# Binder mutations at the surface of a DUF2807 protein

The target is a DUF2807 domain-containing protein from a Chitinophagaceae bacterium.

Target sequence: MYKLILGLALVFGFVSCEKEKRDCPSSTEKTFVNTGFSRISAGETFKLTVKQGATFSIKAAGCSNDLNDLVVSEQNGVLSIRYNRHESGRYRVDFDITLPALSSIALDGAATANLTGFSQQNINLKTVLNGSSKCTVNDLPALLSAELSGTSALTVAGTASDLIAHLSGAANLHAYGARFTDADVYTSGTAKAQVQVQTSLAALASGDSRIYYKGAPTSVNIEQSGTAKVIHE

Starting minibinder sequence: DDDDDDDDDDFDDFRRLYRAYRPEARALFFRFYRGLPESERARFQRSSFFHTLMFAFYYALANNNNPDDILRDLRRFLRFYFFFA

All structures and binding outcomes here are computed, not measured, and may be mistaken.

## D12N and Y58W

The candidate combining D12N in the binder's first helix with Y58W in its third ranks far lower than the starting design, which remains the baseline. Originally, binder Asp12 forms a backbone hydrogen bond with target Asn124, and binder Tyr58 only grazes target Asp184. The mutant cannot be placed reliably on the target, so its contacts are unknown. The lost charge, the bulkier ring or both could be responsible.

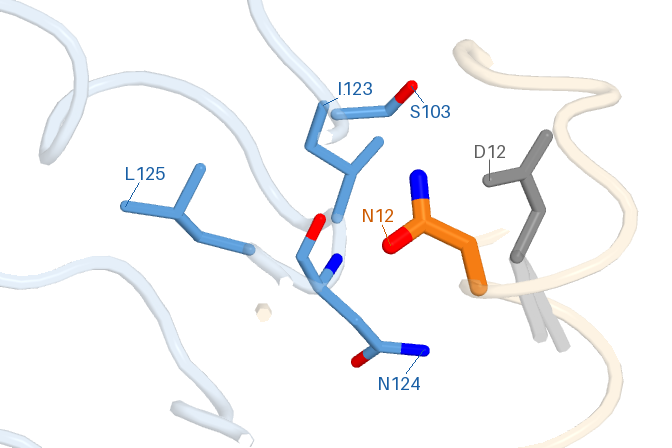
D12N, with the variant overlaid on the earlier pose, shows the old side chain in gray, the new one in orange and target Ser103, Ile123, Asn124 and Leu125 in blue. In every panel, a dashed line is a polar contact in that particular model; the text counts only contacts that most of the models share.

## R22E

With R22E in the first helix, predicted affinity falls sharply, and the mutation is dropped. Binder Arg22 lies against target Asp182, forms a salt bridge with it and hydrogen-bonds to target Ser200. No dependable model of the mutant complex emerges, but glutamate would bring a negative charge to an acidic patch, probably turning attraction into repulsion.

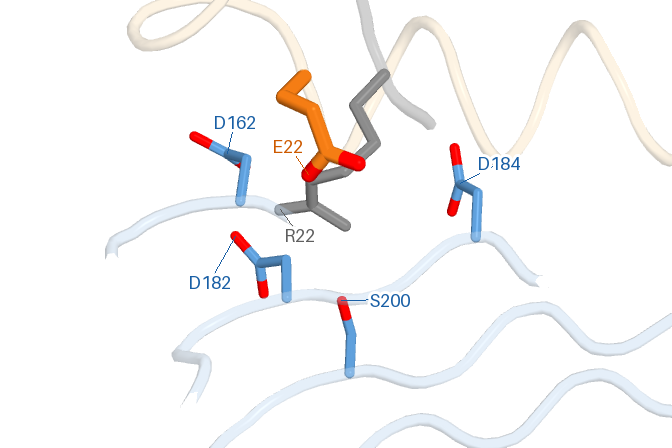
R22E is shown with target Asp162, Asp182, Asp184 and Ser200.

## F30R and Q45N

Together, F30R and Q45N are predicted to make binding much worse, so neither is kept. In the baseline, Phe30 of the first helix rests on target Ala202, Asn221 and Glu223, while Gln45 of the second hydrogen-bonds to target Ser206. Arginine may fit poorly where a flat ring sat, and the shorter asparagine may not reach the serine. With two changes and no trustworthy pose, the cause stays open.

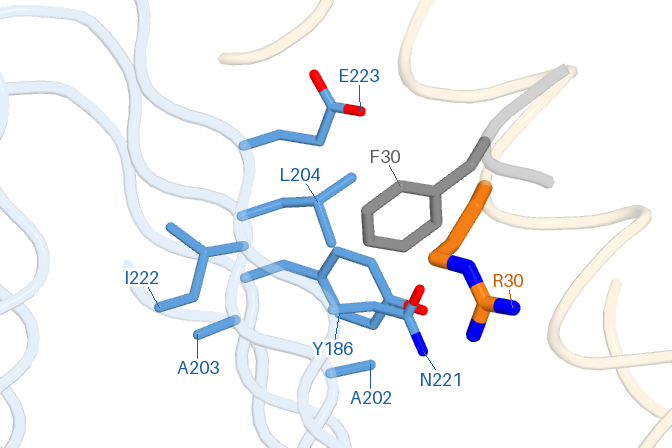
F30R appears among target Tyr186, Ala202, Leu204, Asn221 and Glu223.

## D13E

The D13E candidate ranks lower, leaving the baseline unchanged. Binder Asp13, in the first helix, just brushes target Asn124, and glutamate finds no lasting partner. Nearby, binder Phe11 loses contact with target Leu125 and Leu143, and binder Asp12 loses its backbone hydrogen bond to Asn124. One extra methylene seems to unsettle this end of the helix, outweighing new contacts from binder Phe29 to target Leu204 and binder His51 to target Glu147.

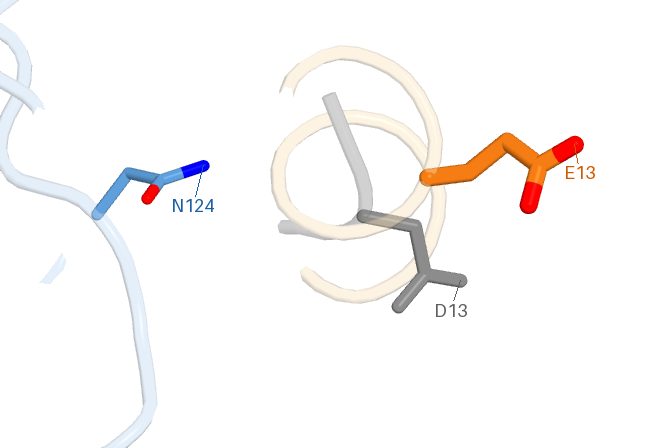
D13E is drawn beside target Asn124.

## Q45L

Predicted affinity rises with Q45L, and this candidate becomes the baseline. The binder's glutamine hydrogen-bonds to target Ser206, whereas leucine settles against target Leu204, and the residue gains a backbone hydrogen bond with target His166. Binder Phe29 now reaches Leu204 too.

A small hydrophobic cluster around Leu204 plausibly explains the gain, since burying nonpolar surface can be worth more than a hydrogen bond that competes with water. Some packing is lost elsewhere, including that of binder Met54 on target Ile164.

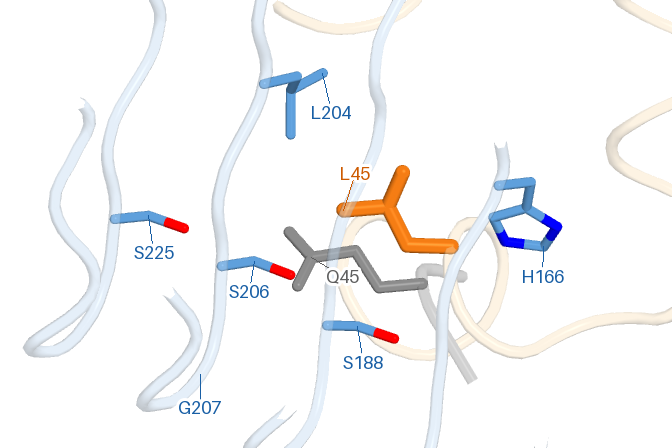
Q45L is shown with target His166, Ser188, Leu204 and Ser206.

## M54L

The candidate with M54L in the third helix is predicted to bind better, and the mutation is carried forward. Methionine and leucine both lean on target Tyr186, and the only added contact is a distant one, between binder Asp12 and target Ile123. The less flexible leucine may cost less to hold against the aromatic ring, but the contacts do not establish a reason.

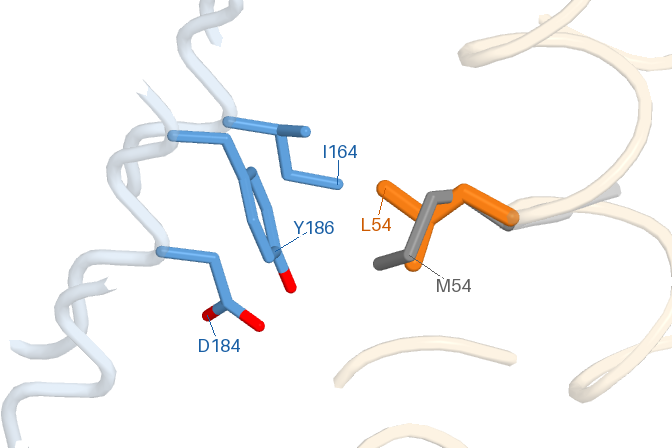
M54L appears with target Ile164, Asp184 and Tyr186.

## A42E

A42E, in the second helix, leaves predicted affinity about the same and is not adopted here. Binder Ala42 has no persistent contact. Glutamate reaches a target loop region, lying against Ser188 and hydrogen-bonding to Ser206 and the backbones of Gly189 and Gly207. Among other gains, binder Arg41 forms a salt bridge with target Glu223. Backbone amides and hydroxyls suit a carboxylate, but the cost of stripping away its water may cancel the benefit.

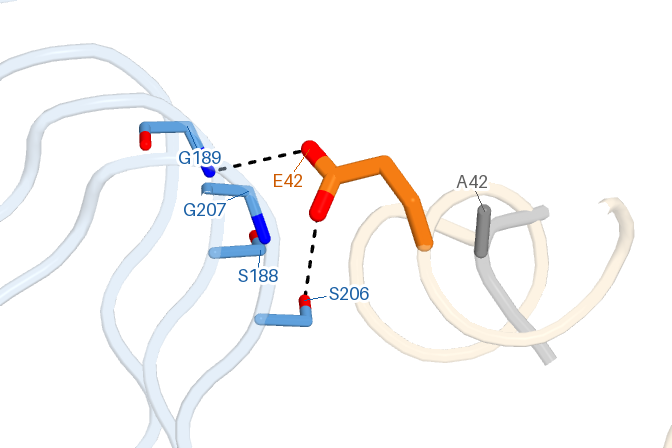
A42E is drawn with target Ser188, Gly189, Ser206 and Gly207.

## R15V

The R15V candidate ranks higher and takes over as the baseline. Binder Arg15, in the first helix, lies against target Ala142 and Leu143, but by this stage lacks its original salt bridge to target Asp162. Valine keeps the Leu143 contact and adds target Asn124. Binder Arg22 now pairs with Asp162 and binder Phe30 extends onto target Asn221 and Ile222, although binder Phe11 and Asp12 give up some contacts. A compact nonpolar group may suit the Leu143 surface better than a long, charged one with no salt bridge to the target.

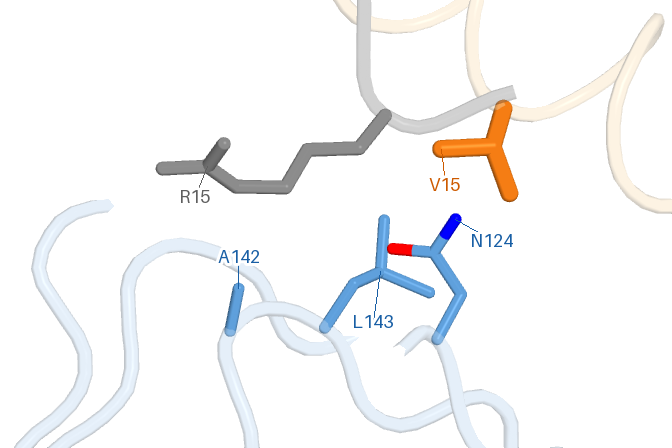
R15V is shown beside target Asn124, Ala142 and Leu143.

## F14V and F29Y

Predicted affinity falls steeply when F14V and F29Y enter the first helix together, and both are discarded. Binder Phe14 covers target Ile164, while valine leaves that residue and only skims target Asn124. Binder Asp8 also loses its salt bridge to target Arg39, and binder Phe11 slips off target Leu125. At position 29, tyrosine retains phenylalanine's contacts with target Tyr186 and Leu204. The pattern suggests that the missing ring at 14 matters, but neither mutation is tested alone, and the added hydroxyl could carry its own cost.

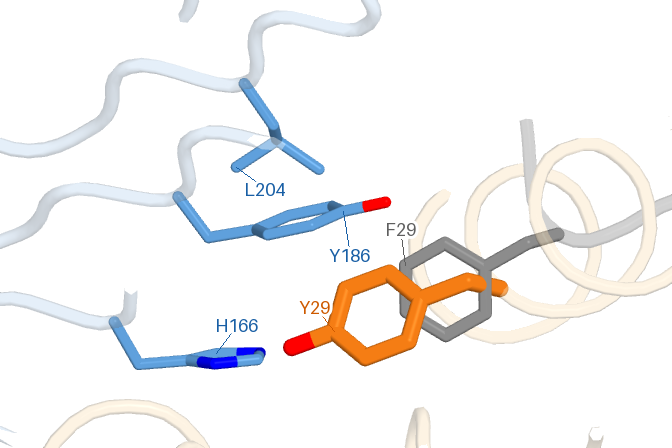
F29Y appears with target His166, Tyr186 and Leu204.

## F30S

With F30S, the binder is predicted to bind worse, so phenylalanine stays. Its ring spans target Ala202, Leu204, Asn221, Ile222 and Glu223. Serine offers just a hydrogen bond to Glu223, and binder Arg41 loses its salt bridge to that residue. A small polar group apparently cannot replace such broad packing.

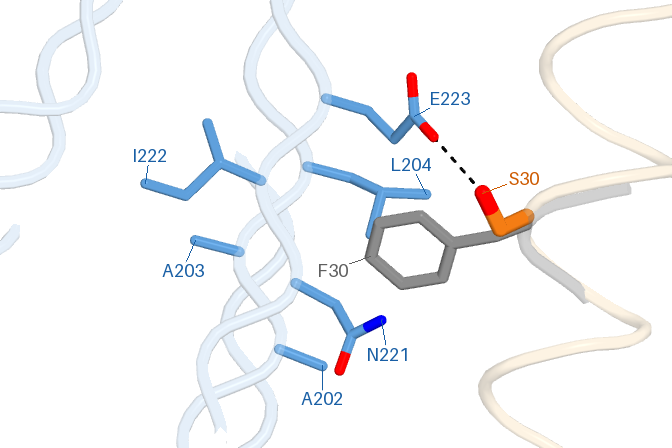
F30S is drawn among target Ala202, Leu204, Asn221, Ile222 and Glu223.

## D6L

The D6L candidate ranks about level with the baseline and is set aside. Binder Asp6, in the acidic start of the first helix, has no stable target partner, and leucine makes only glancing contact with target Arg39. Added hydrophobicity probably earns little where there is so little surface to bury.

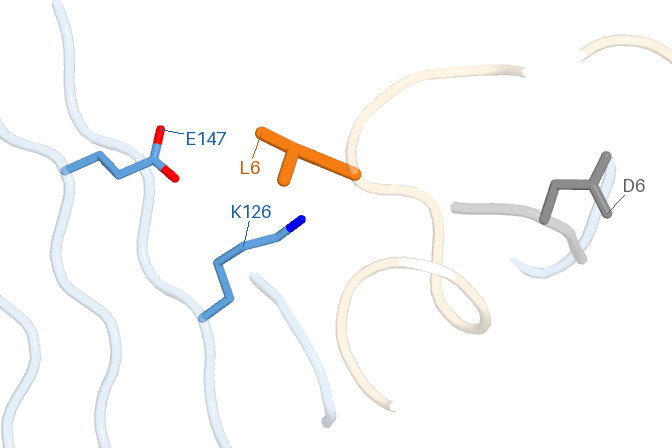
D6L, with the old binder overlaid on the new pose, is shown with target Lys126 and Glu147.

## A42E and R46S

Pairing A42E with R46S in the second helix raises predicted affinity, and both join the baseline. Where binder Ala42 merely brushes target Ser206, glutamate again contacts target Ser188 and hydrogen-bonds to Ser206 and the backbones of Gly189 and Gly207. Binder position 46 stays peripheral, with arginine grazing Ser188 and serine grazing both it and target Ser168. Binder Tyr33 gains packing on target Ser225, while binder Leu45 loses contact with target Tyr186.

Removing the arginine, one helical turn away, might free the glutamate to engage the loops. However, R46S is never tested alone, and the neutral result for A42E predates R15V, so the credit cannot be assigned to either mutation.

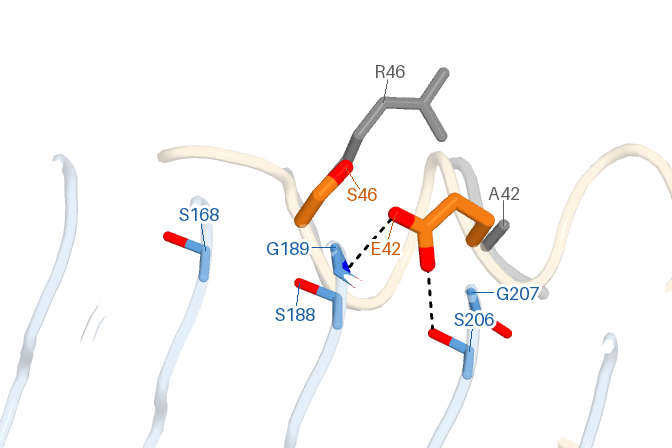
A42E and R46S appear with target Ser168, Ser188, Gly189, Ser206 and Gly207.

## Y33F and T52R

The candidate carrying Y33F and T52R is predicted to bind about as well as the baseline, which is retained. At position 33 in the first helix, phenylalanine preserves the packing on target Leu204, Glu223 and Ser225 but cannot make tyrosine's hydrogen bond to Ser225. Binder Arg41 also loses its bond to that serine, while binder Glu38 gains one. At position 52 in the third helix, neither threonine nor arginine steadily engages the target.

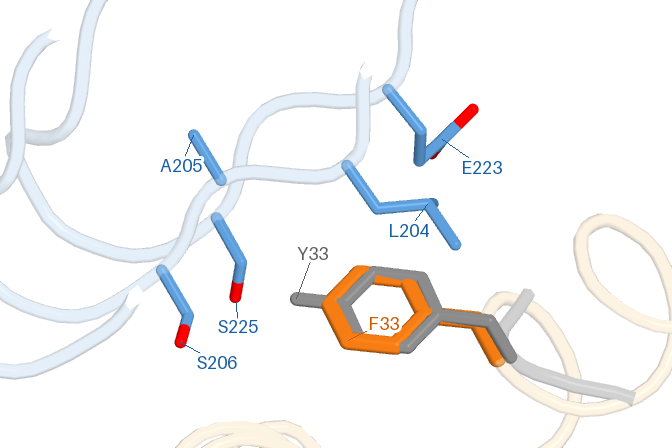
Y33F is shown with target Leu204, Ser206, Glu223 and Ser225.

## Y33F

On its own, Y33F leaves the ranking essentially unchanged and is not kept. The ring holds the same contacts, and binder Glu38 again bonds to target Ser225 in place of binder Tyr33 and Arg41. Arg41 also loses its salt bridge to target Glu223. The hydroxyl thus appears dispensable, and T52R is unlikely to have masked a sizeable effect in the paired candidate.

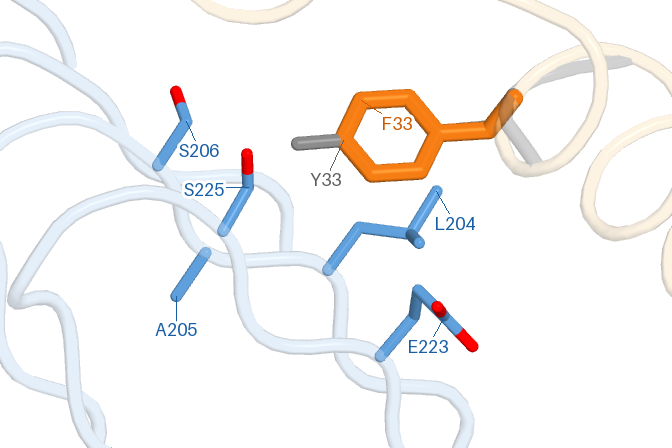
Y33F alone is drawn with target Leu204, Ala205, Glu223 and Ser225.

## H51A

Predicted affinity holds roughly steady with H51A, and the baseline keeps its histidine. Binder His51, in the third helix, rests against target Glu147 and His166, whereas alanine scarcely reaches Glu147. This polar contact seems to contribute little net binding energy in the model.

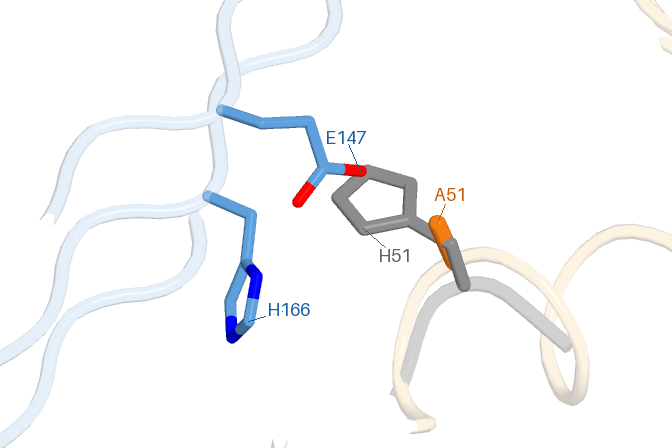
H51A appears beside target Glu147 and His166.

## The design with R15V, A42E, Q45L, R46S and M54L

The best design carries these five mutations. It ranks far higher than the starting binder, and its interface is predicted with confidence.

Final sequence: DDDDDDDDDDFDDFVRLYRAYRPEARALFFRFYRGLPESERERFLSSSFFHTLLFAFYYALANNNNPDDILRDLRRFLRFYFFFA

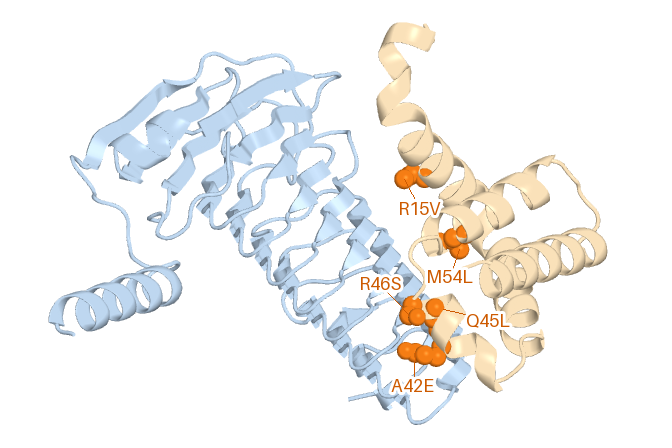
The whole final complex shows the target in pale blue and the binder in pale orange, with side chains that differ from the start as orange spheres.

## What the predictions favor

The predictions favor a long helix that lays aromatic side chains across the target's strands. Binder Phe11 sits on target Asn124, Leu125 and Lys126, and binder Phe14 and Tyr18 cover target Ile164. Further along, binder Phe29, Phe30 and Tyr33 surround target Leu204. The case for a large ring is clearest at position 30 and suggestive at 14, while at 33 either phenylalanine or tyrosine serves.

Aliphatic side chains are favored alongside these rings: valine at binder position 15 against target Leu143, leucine at 45 against Leu204, and leucine at 54, although its Tyr186 contact does not persist in the final model. The target's acidic patch of Asp162, Asp182 and Asp184 is met by positive charge from binder Arg19, Arg22 and Arg26. At the edges, binder Asp7 and Asp8 pair with target Arg39, and binder Arg34 and Arg41 with target Glu223. Glutamate at binder position 42 fits the target's serine and glycine loops, with a predicted gain seen only alongside Ser46.

The models argue against reversing the charge at binder position 22, replacing Phe30 with a small polar residue, or lengthening Asp13 to glutamate. They also strongly disfavor the pairs D12N with Y58W, F30R with Q45N, and F14V with F29Y. The changes tried at positions 6, 51 and 52 make little difference, so the priority is to preserve the nonpolar packing and the arginines facing the acidic patch.